The target is thioredoxin domain-containing protein 17 from Hymenoptera.

Target sequence: MVRCLRLQGYENFLKYVDDLETAESVYILYTGTKLPDTGKSWCPDCVEADPFIEQGFEAAPEETQLIIVEVGDRSFWKDRNCPFRTNPITRLKVLPTLIKWNTEKRLEGDQLLKPELIDMLITEDD

Starting nanobody, numbered sequentially along the chain: DVQLVESGGGLVQPGGSLRLSCAASESISSVKMLAWYRQGPGEQRELVAVIMPGDFTAYADSVKGRFTISRDNAKNMVYLLMSNLRPEDTAVYYCNRFYSTPWGQGTQVTVSS

The two are predicted to dock like this:
Amino acid sequence: MVRCLRLQGYENFLKYVDDLETAESVYILYTGTKLPDTGKSWCPDCVEADPFIEQGFEAAPEETQLIIVEVGDRSFWKDRNCPFRTNPITRLKVLPTLIKWNTEKRLEGDQLLKPELIDMLITEDD
Amino acid sequence: DVQLVESGGGLVQPGGSLRLSCAASESISSVKMLAWYRQGPGEQRELVAVIMPGDFTAYADSVKGRFTISRDNAKNMVYLLMSNLRPEDTAVYYCNRFYSTPWGQGTQVTVSS
């Protein structure tokens, strides 16, 4: 069972990673914010990917950390000046996006529907 | 709080090079992430380069391949080496932690023929 944390928005993401210890494997999933009325993300691709991501991290080492960042509402995300899109670390083009923190490795969009790609991201050495 | 003071800006011709320096008031050896930002005329401040633990770096697409961020923990310095400068690189450049306030005064870089 990996350590899982959910963060809301860009400022909380920045604050958290600014002090983040890098001794352990850390993965960050960027996803659409859950709607209060439904409890589901406004992002249908994110909802579709969720079970594959959950299954992939079930097999990860217990020291593995998964941070889920809800990027904000749909209008915030679709603004081309959205800070998640312009930040050189995140440089998001699509949701969902899963990155291995402090590396160049990431999976985007429908790559997250492929269990073999998720498994490779988690088990591949740097 | 660590105070960061930028210097090294100036007027340079297109295609030129410039190295910006950022002096910290205290040791930065425990600071995980350090960054350079810039703010052009009438624009919002943007993050252009980050250096992370293990000397992993990330760059905005607009500067990748032309700018290099580095740090020297022994001297409490952060640097930004800028090469092949373009007029659109004209901005006030700021050094800061990845998430921190307040901002320093910055250092002006002007690229003009």
């Amino acid at each position: 069972m990996v350590r899982c944390l959910r963060l809301q928005g860009y400022e909380n993401f920045l604050k958290y990673v600014d002090d983040l210890e890098t001794a352990e494997s850390v993965y960050i999933l960027y996803t659409g914010t859950k709607l209060p009325d439904t409890g589901k993300s406004w992002c249908p691709d994110c909802v579709e990917a969720d079970p594959f991501i959950e299954q992939g991290f079930e097999a990860a080492p217990e020291e593995t950390q998964l941070i889920i960042v809800e990027v904000g509402d749909r209008s915030f995300w679709k603004d081309r000046n959205c800070p998640f899109r312009t930040n050189p670390i995140t440089r998001l083009k699509v949701l969902p996006t899963l990155i291995k923190w402090n590396t160049e490795k990431r999976l985007e969009g429908d790559q997250l529907l492929k269990p073999e790609l998720i498994d490779m991201l988690i088990t591949e050495d740097d | 709080d660590v105070q960061l003071v930028e210097s090294g800006g100036g007027l340079v011709q297109p295609g030129g090079s410039l190295r910006l320096s950022c002096a910290a008031s205290e040791s930065i050896s425990s600071v995980k992430m350090l960054a350079w930002y810039r703010q052009g005329p009438g624009e919002q401040r943007e993050l252009v380069a980050v250096i992370m633990p293990g000397d992993f770096t990330a760059y905005a697409d607009s500067v990748k391949g032309r700018f290099t961020i580095s740090r020297d923990n022994a001297k409490n310095m952060v640097y930004l080496l800028m090469s092949n400068l373009r007029p659109e690189d004209t901005a006030v450049y700021y050094c800061n932690r990845f998430y921190s306030t307040p901002w320093g005064q910055g250092t002006q870089v002007t690229v003009s023929s």

Every structure and outcome here came from computation, not from laboratory measurement.

## Mutant 1: F56H and Y59M

The binder with F56H and Y59M was predicted to bind about as avidly as its parent, the starting design, which was retained. In CDR2, Phe56 had rested against target Asn102, Thr103 and Glu104. Histidine reached only Asn102 but hydrogen-bonded to its backbone, perhaps a fair exchange. Binder position 59 only grazed the target either way.

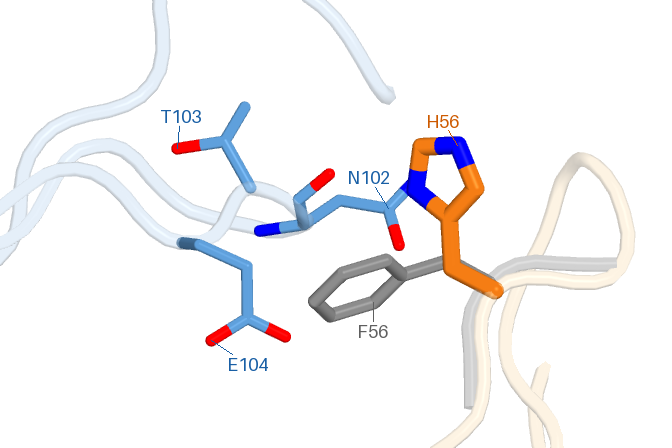
F56H, with the old side chain in gray, the new one in orange, and target Asn102, Thr103 and Glu104 in blue. Throughout, dashed lines are the polar contacts of just the one model drawn; the text counts only contacts that most of the models share.

## Mutant 2: F56M

The F56M variant was a weaker predicted binder than the parent. It could not be placed reliably, so its contacts were unknown. Flexible methionine may cover the target's Asn102 loop less well than a flat ring does.

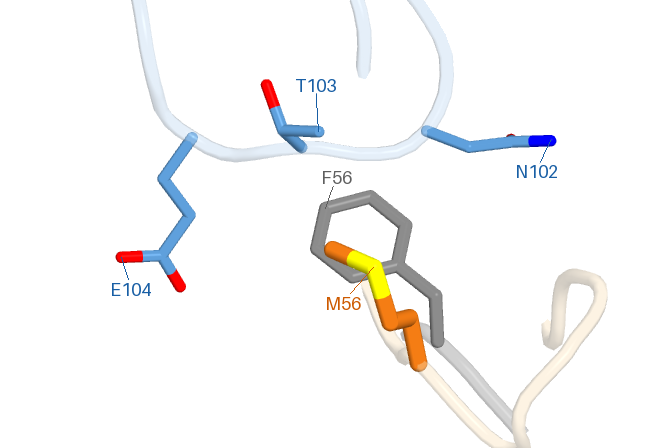
F56M beside target Asn102, Thr103 and Glu104.

## Mutant 3: T57A and F98L

Together, T57A and F98L kept predicted affinity near the parent's, and the pair was not adopted. Binder position 57 had no lasting contact before or after. In CDR3, Leu98 still met target Leu14 and Ile89 but leaned on Asp18 instead of Val17. Binder Pro53 lost its backbone hydrogen bond to target Asn102.

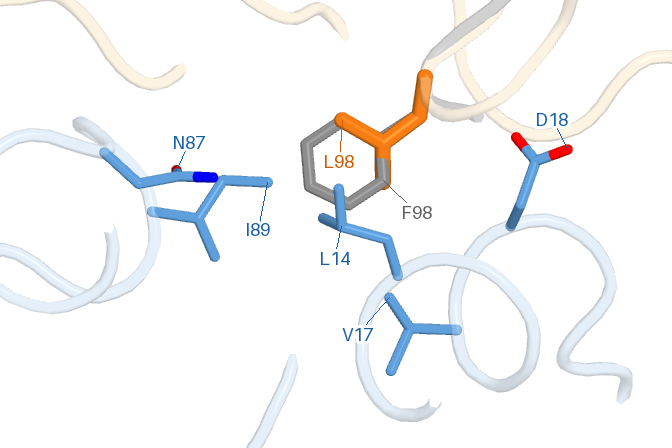
F98L among target Leu14, Val17, Asp18 and Ile89.

## Mutant 4: Y99D

Upon Y99D, the complex was expected to form far less readily. The CDR3 tyrosine had lain along target Leu14, Lys15 and Asp18, and the mutant had no dependable pose. Aspartate probably gave up that helix packing while bringing a like charge near Asp18.

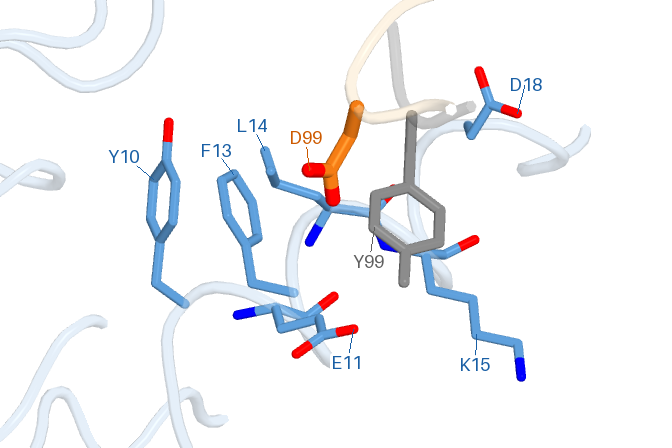
Y99D laid onto the parent's pose, near target Leu14, Lys15 and Asp18.

## Mutant 5: Y59W and F98Y

The prediction classed Y59W with F98Y as strongly affinity-reducing. No convincing complex emerged. A hydroxyl may be unwelcome among target Leu14, Val17 and Ile89, or tryptophan too bulky near target Pro88, but neither swap was isolated.

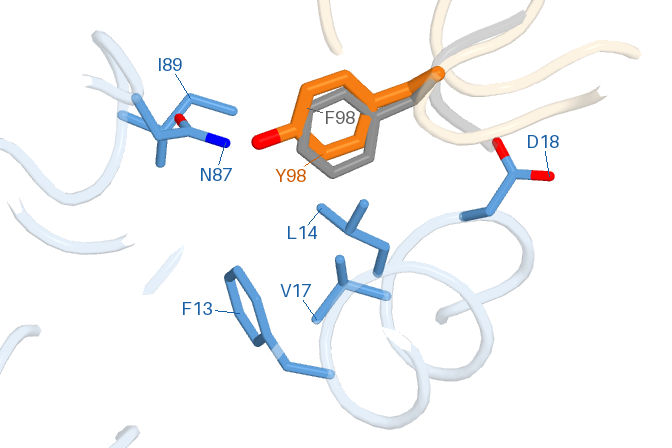
F98Y laid onto the parent's pose, near target Leu14, Val17 and Ile89.

## Mutant 6: Y99V

The binder with Y99V was expected to bind less avidly than the parent. Its placement was uncertain. Valine cost less than aspartate had, suggesting that nonpolar character helped but could not replace tyrosine's reach along the target helix.

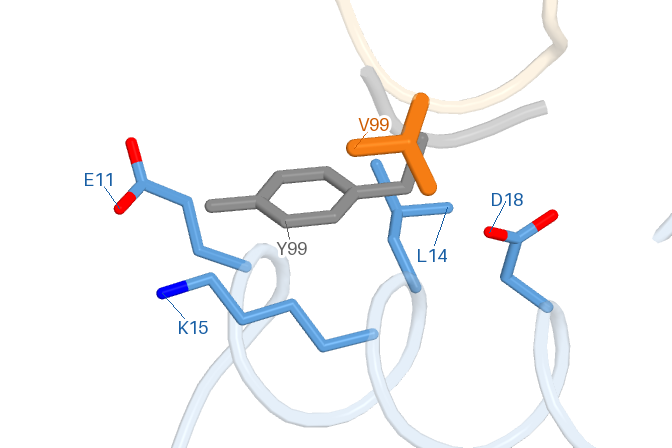
Y99V beside target Glu11, Leu14, Lys15 and Asp18.

## Mutant 7: F98K

Set against the parent, F98K was modelled as a far weaker binder. It found no reliable pose. Phe98 had occupied a greasy patch formed by target Leu14, Val17 and Ile89, where burying a charge would probably be costly.

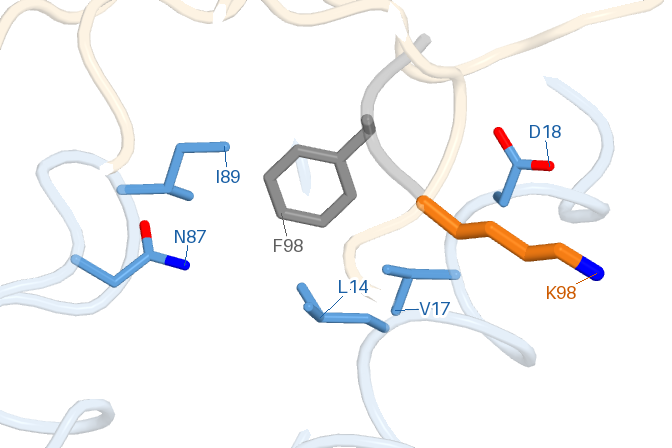
F98K among target Leu14, Val17, Asp18 and Ile89.

## Mutant 8: F98L

On its own, F98L raised predicted affinity and gave the new parent. Leucine traded target Val17 for packing against Asp18, while keeping Leu14, Ile89 and the backbone hydrogen bond to Asp18. Binder Met33 also gained contact with that aspartate. The smaller hydrophobe may have seated better, and T57A had apparently cancelled this benefit in mutant 3.

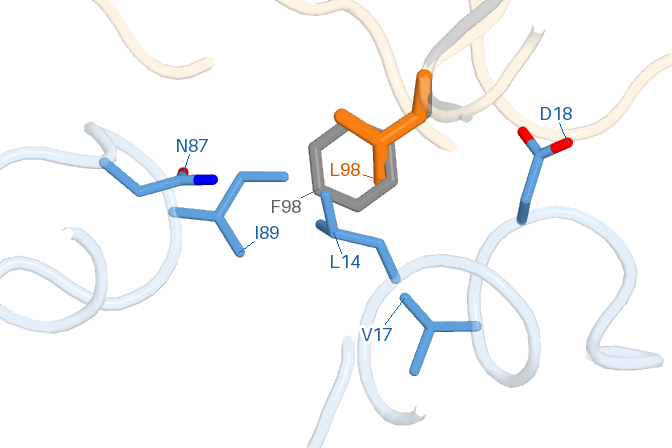
F98L with target Leu14, Val17, Asp18 and Ile89.

## Mutant 9: P53L

With P53L, the complex was predicted to form far less readily. This CDR2 proline had touched target Thr22, whereas the mutant could not be positioned with confidence. Proline restricts the backbone, so its loss may have loosened the loop.

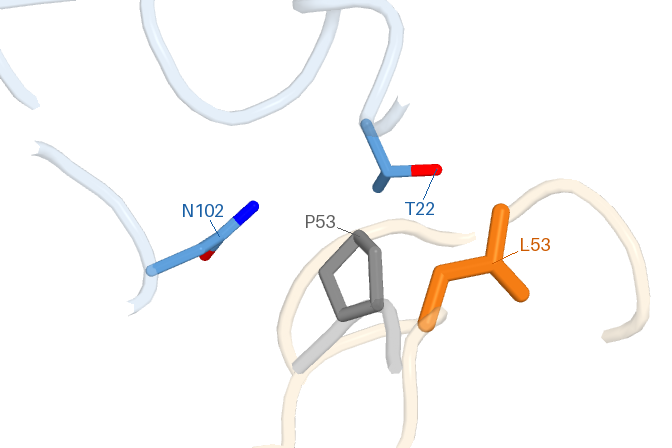
P53L beside target Thr22 and Asn102.

## Mutant 10: R97E

R97E was computed to be strongly affinity-reducing. In CDR3, Arg97 had formed salt bridges with target Asp18 and Asp19. No trustworthy pose remained, and the charge reversal most likely turned attraction into repulsion.

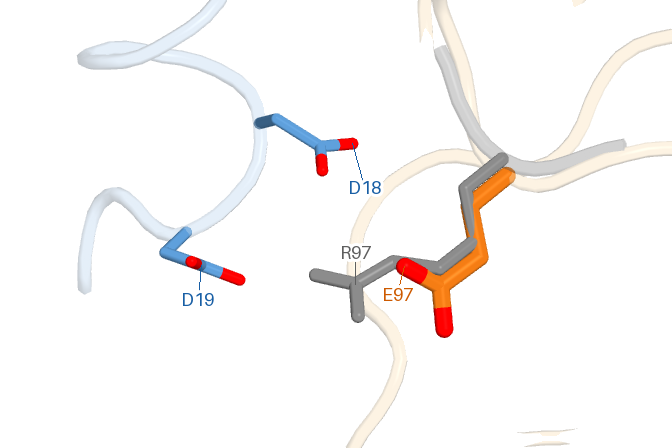
R97E laid onto the parent's pose, near target Asp18 and Asp19.

## Mutant 11: P53A and L98F

The binder with P53A and L98F was predicted to bind far less avidly than the parent. Its contacts were unresolved. The pair undid the helpful leucine and removed the proline beside target Thr22, so both swaps may have contributed.

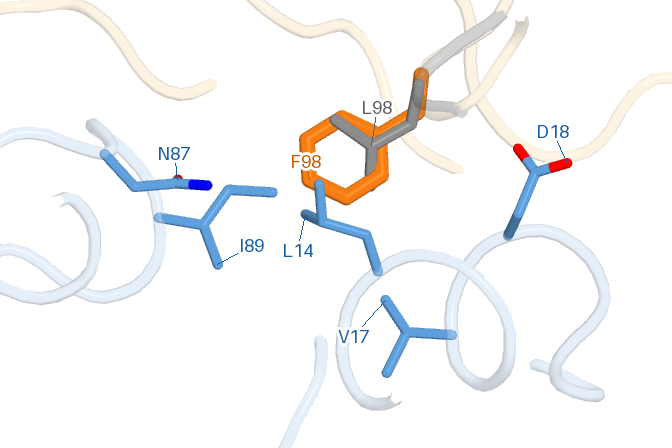
L98F among target Leu14, Val17, Asp18 and Ile89.

## Mutant 12: G54K

The G54K variant was a far stronger predicted binder and became the parent. Neither residue at this CDR2 position held a steady target contact. Elsewhere, binder Met52 gained packing against target Trp101 and Asn102, and binder Tyr99 gained a backbone hydrogen bond to target Asp18. Replacing glycine may have steadied the loop, or the positive charge may have suited the acidic target surface.

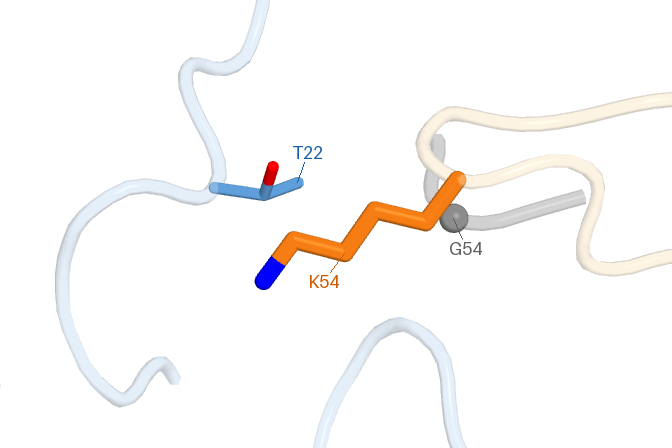
G54K with target Thr22.

## Mutant 13: P53S and R97S

Relative to the new parent, P53S with R97S sharply lowered predicted affinity. The mutant had no settled pose. Pro53 had made a backbone hydrogen bond to target Asn102, and Arg97 had paired with target Asp18 and Asp19. Serine offers neither rigidity nor charge, though the two losses could not be separated.

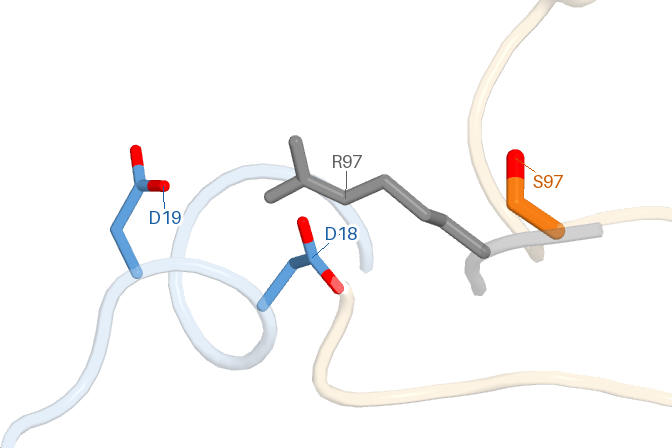
R97S beside target Asp18 and Asp19.

## Mutant 14: V31I

Upon V31I, the complex was expected to form less readily. This CDR1 position made no consistent target contact with either side chain. Binder Arg97 lost its packing against target Asp18, but the contacts did not reveal why.

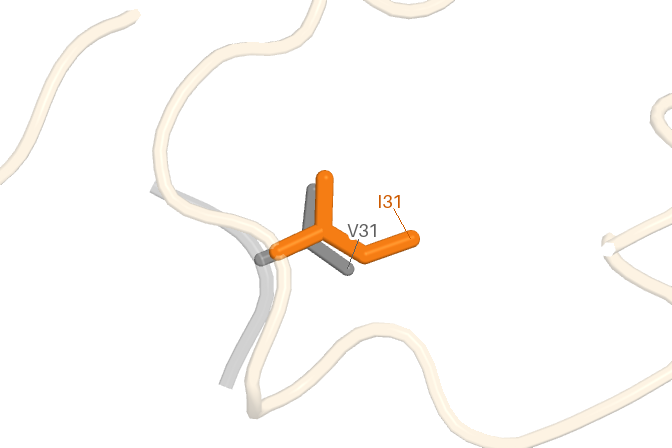
V31I, with no target residue close enough to draw.

## Mutant 15: A58L

A58L was classed as roughly neutral for predicted affinity and was not kept. In CDR2, alanine had touched target Pro88 and Ile89, while leucine met only Ile89. Binder Met52, Leu98 and Tyr99 each lost a contact too, so the added bulk seemed tolerated but unproductive.

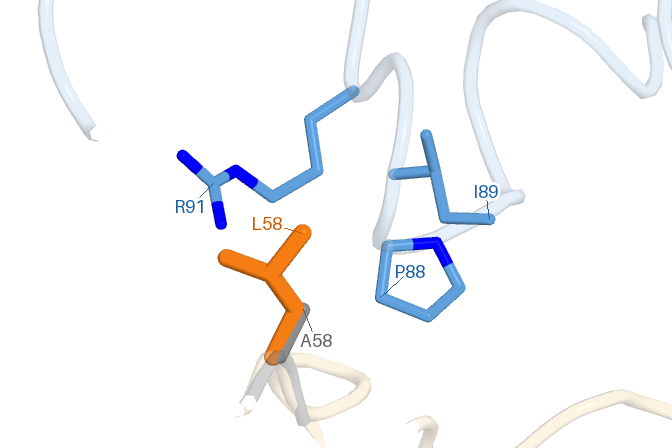
A58L beside target Pro88, Ile89 and Arg91.

## Mutant 16: V31I and M33I

The binder with V31I and M33I was predicted to bind more avidly, and both swaps were carried forward. In CDR1, Met33 had pressed against target Asp18 and Trp101. Ile33 only brushed those and Val17, and Ile31 still made no steady contact. Binder Lys32 gained a salt bridge to target Asp19, although binder Ala58, Arg97 and Leu98 each lost some packing. Since V31I alone had hurt the same parent, M33I appeared to drive the gain, perhaps by repositioning Lys32, but it was never tested alone.

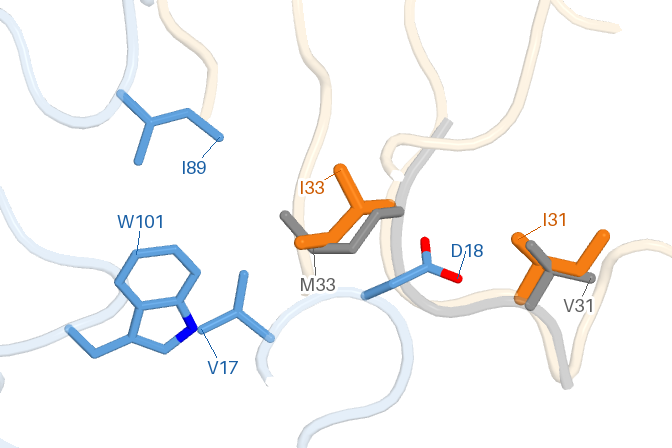
M33I and V31I with target Val17, Asp18, Ile89 and Trp101.

## Mutant 17: L98F

Against this parent, the L98F variant was a far weaker predicted binder. Phenylalanine kept leucine's contacts and added target Val17 and Asn87, and binder Ile33 and Ala58 gained packing too. Target Asp19, however, lost its salt bridge with binder Lys32 and paired with Arg97 instead. The larger ring may have forced a poorer fit despite touching more of the target.

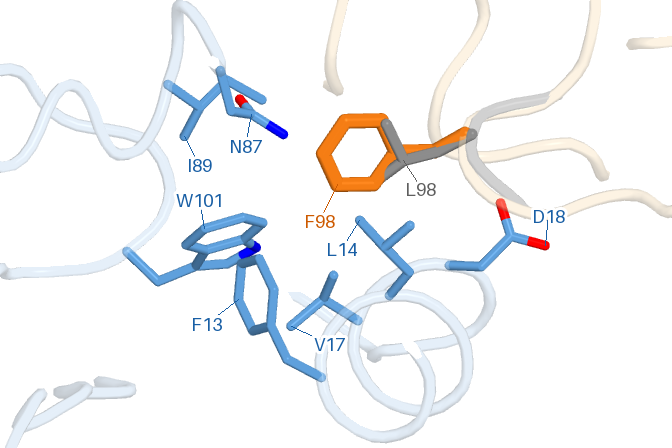
L98F among target Leu14, Val17, Asn87 and Ile89.

## Mutant 18: I33F

I33F lowered predicted affinity far below the parent's. The ring packed against target Asp18 and Trp101, which isoleucine had only skimmed. Meanwhile binder Lys32 lost its bridge to target Asp19, and binder Met52 lost target Trp101 and Asn102. Phenylalanine seemingly made its contacts at its neighbours' expense.

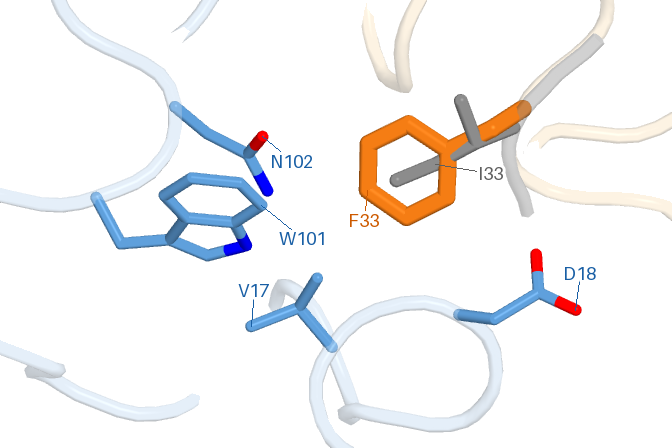
I33F beside target Val17, Asp18, Trp101 and Asn102.

## Mutant 19: F56R

With F56R, the complex was expected to form about as readily, so the parent stood. Arginine kept the packing against target Asn102 and Thr103 and replaced the Glu104 packing with a salt bridge. Its flat guanidinium group may have stood in for the ring, with the cost of shedding water offsetting the charge pair.

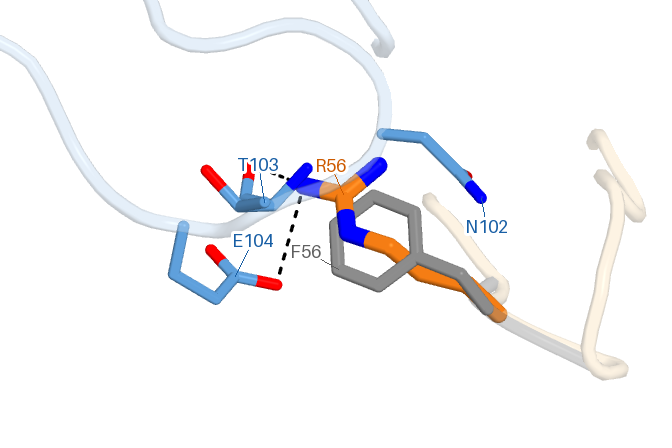
F56R beside target Asn102, Thr103 and Glu104.

## What this target wants from a binder

The best design was mutant 16, which carried V31I, M33I, G54K and F98L. It had a confidently modelled interface and was predicted to bind far better than the starting nanobody.

Final sequence: DVQLVESGGGLVQPGGSLRLSCAASESISSIKILAWYRQGPGEQRELVAVIMPKDFTAYADSVKGRFTISRDNAKNMVYLLMSNLRPEDTAVYYCNRLYSTPWGQGTQVTVSS

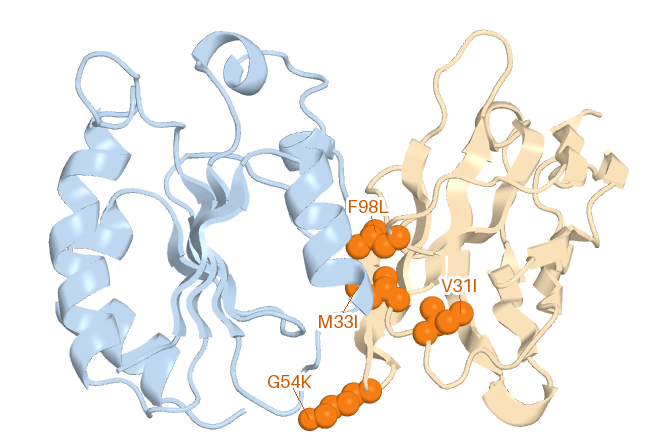
The final complex, with the target in pale blue, the binder in pale orange and the side chains changed from the start as orange spheres.

Along the target helix, the predictions favored a moderately sized hydrophobe, binder Leu98, against target Leu14 and Ile89, and a broad aromatic, binder Tyr99, across target Glu11, Leu14, Lys15 and Asp18. They also favored positive charge facing target Asp18, Asp19 and Glu21, supplied by binder Arg97 and Lys32.

Against the target loops, binder Leu47, Val50, Met52 and Ala58 provided nonpolar cover for target Pro88, Ile89 and Trp101, while binder Asp61 paired with target Arg91. The preferred binder had proline at 53, lysine at 54 and isoleucine at 33 alongside Ile31, although only the proline made firm contact. Position 56 accepted side chains with flat ends.

The predictions disfavored acidic residues at binder positions 97 and 99, valine at 99, lysine or an aromatic ring at 98, phenylalanine at 33, methionine at 56, and every mutant that gave up Pro53.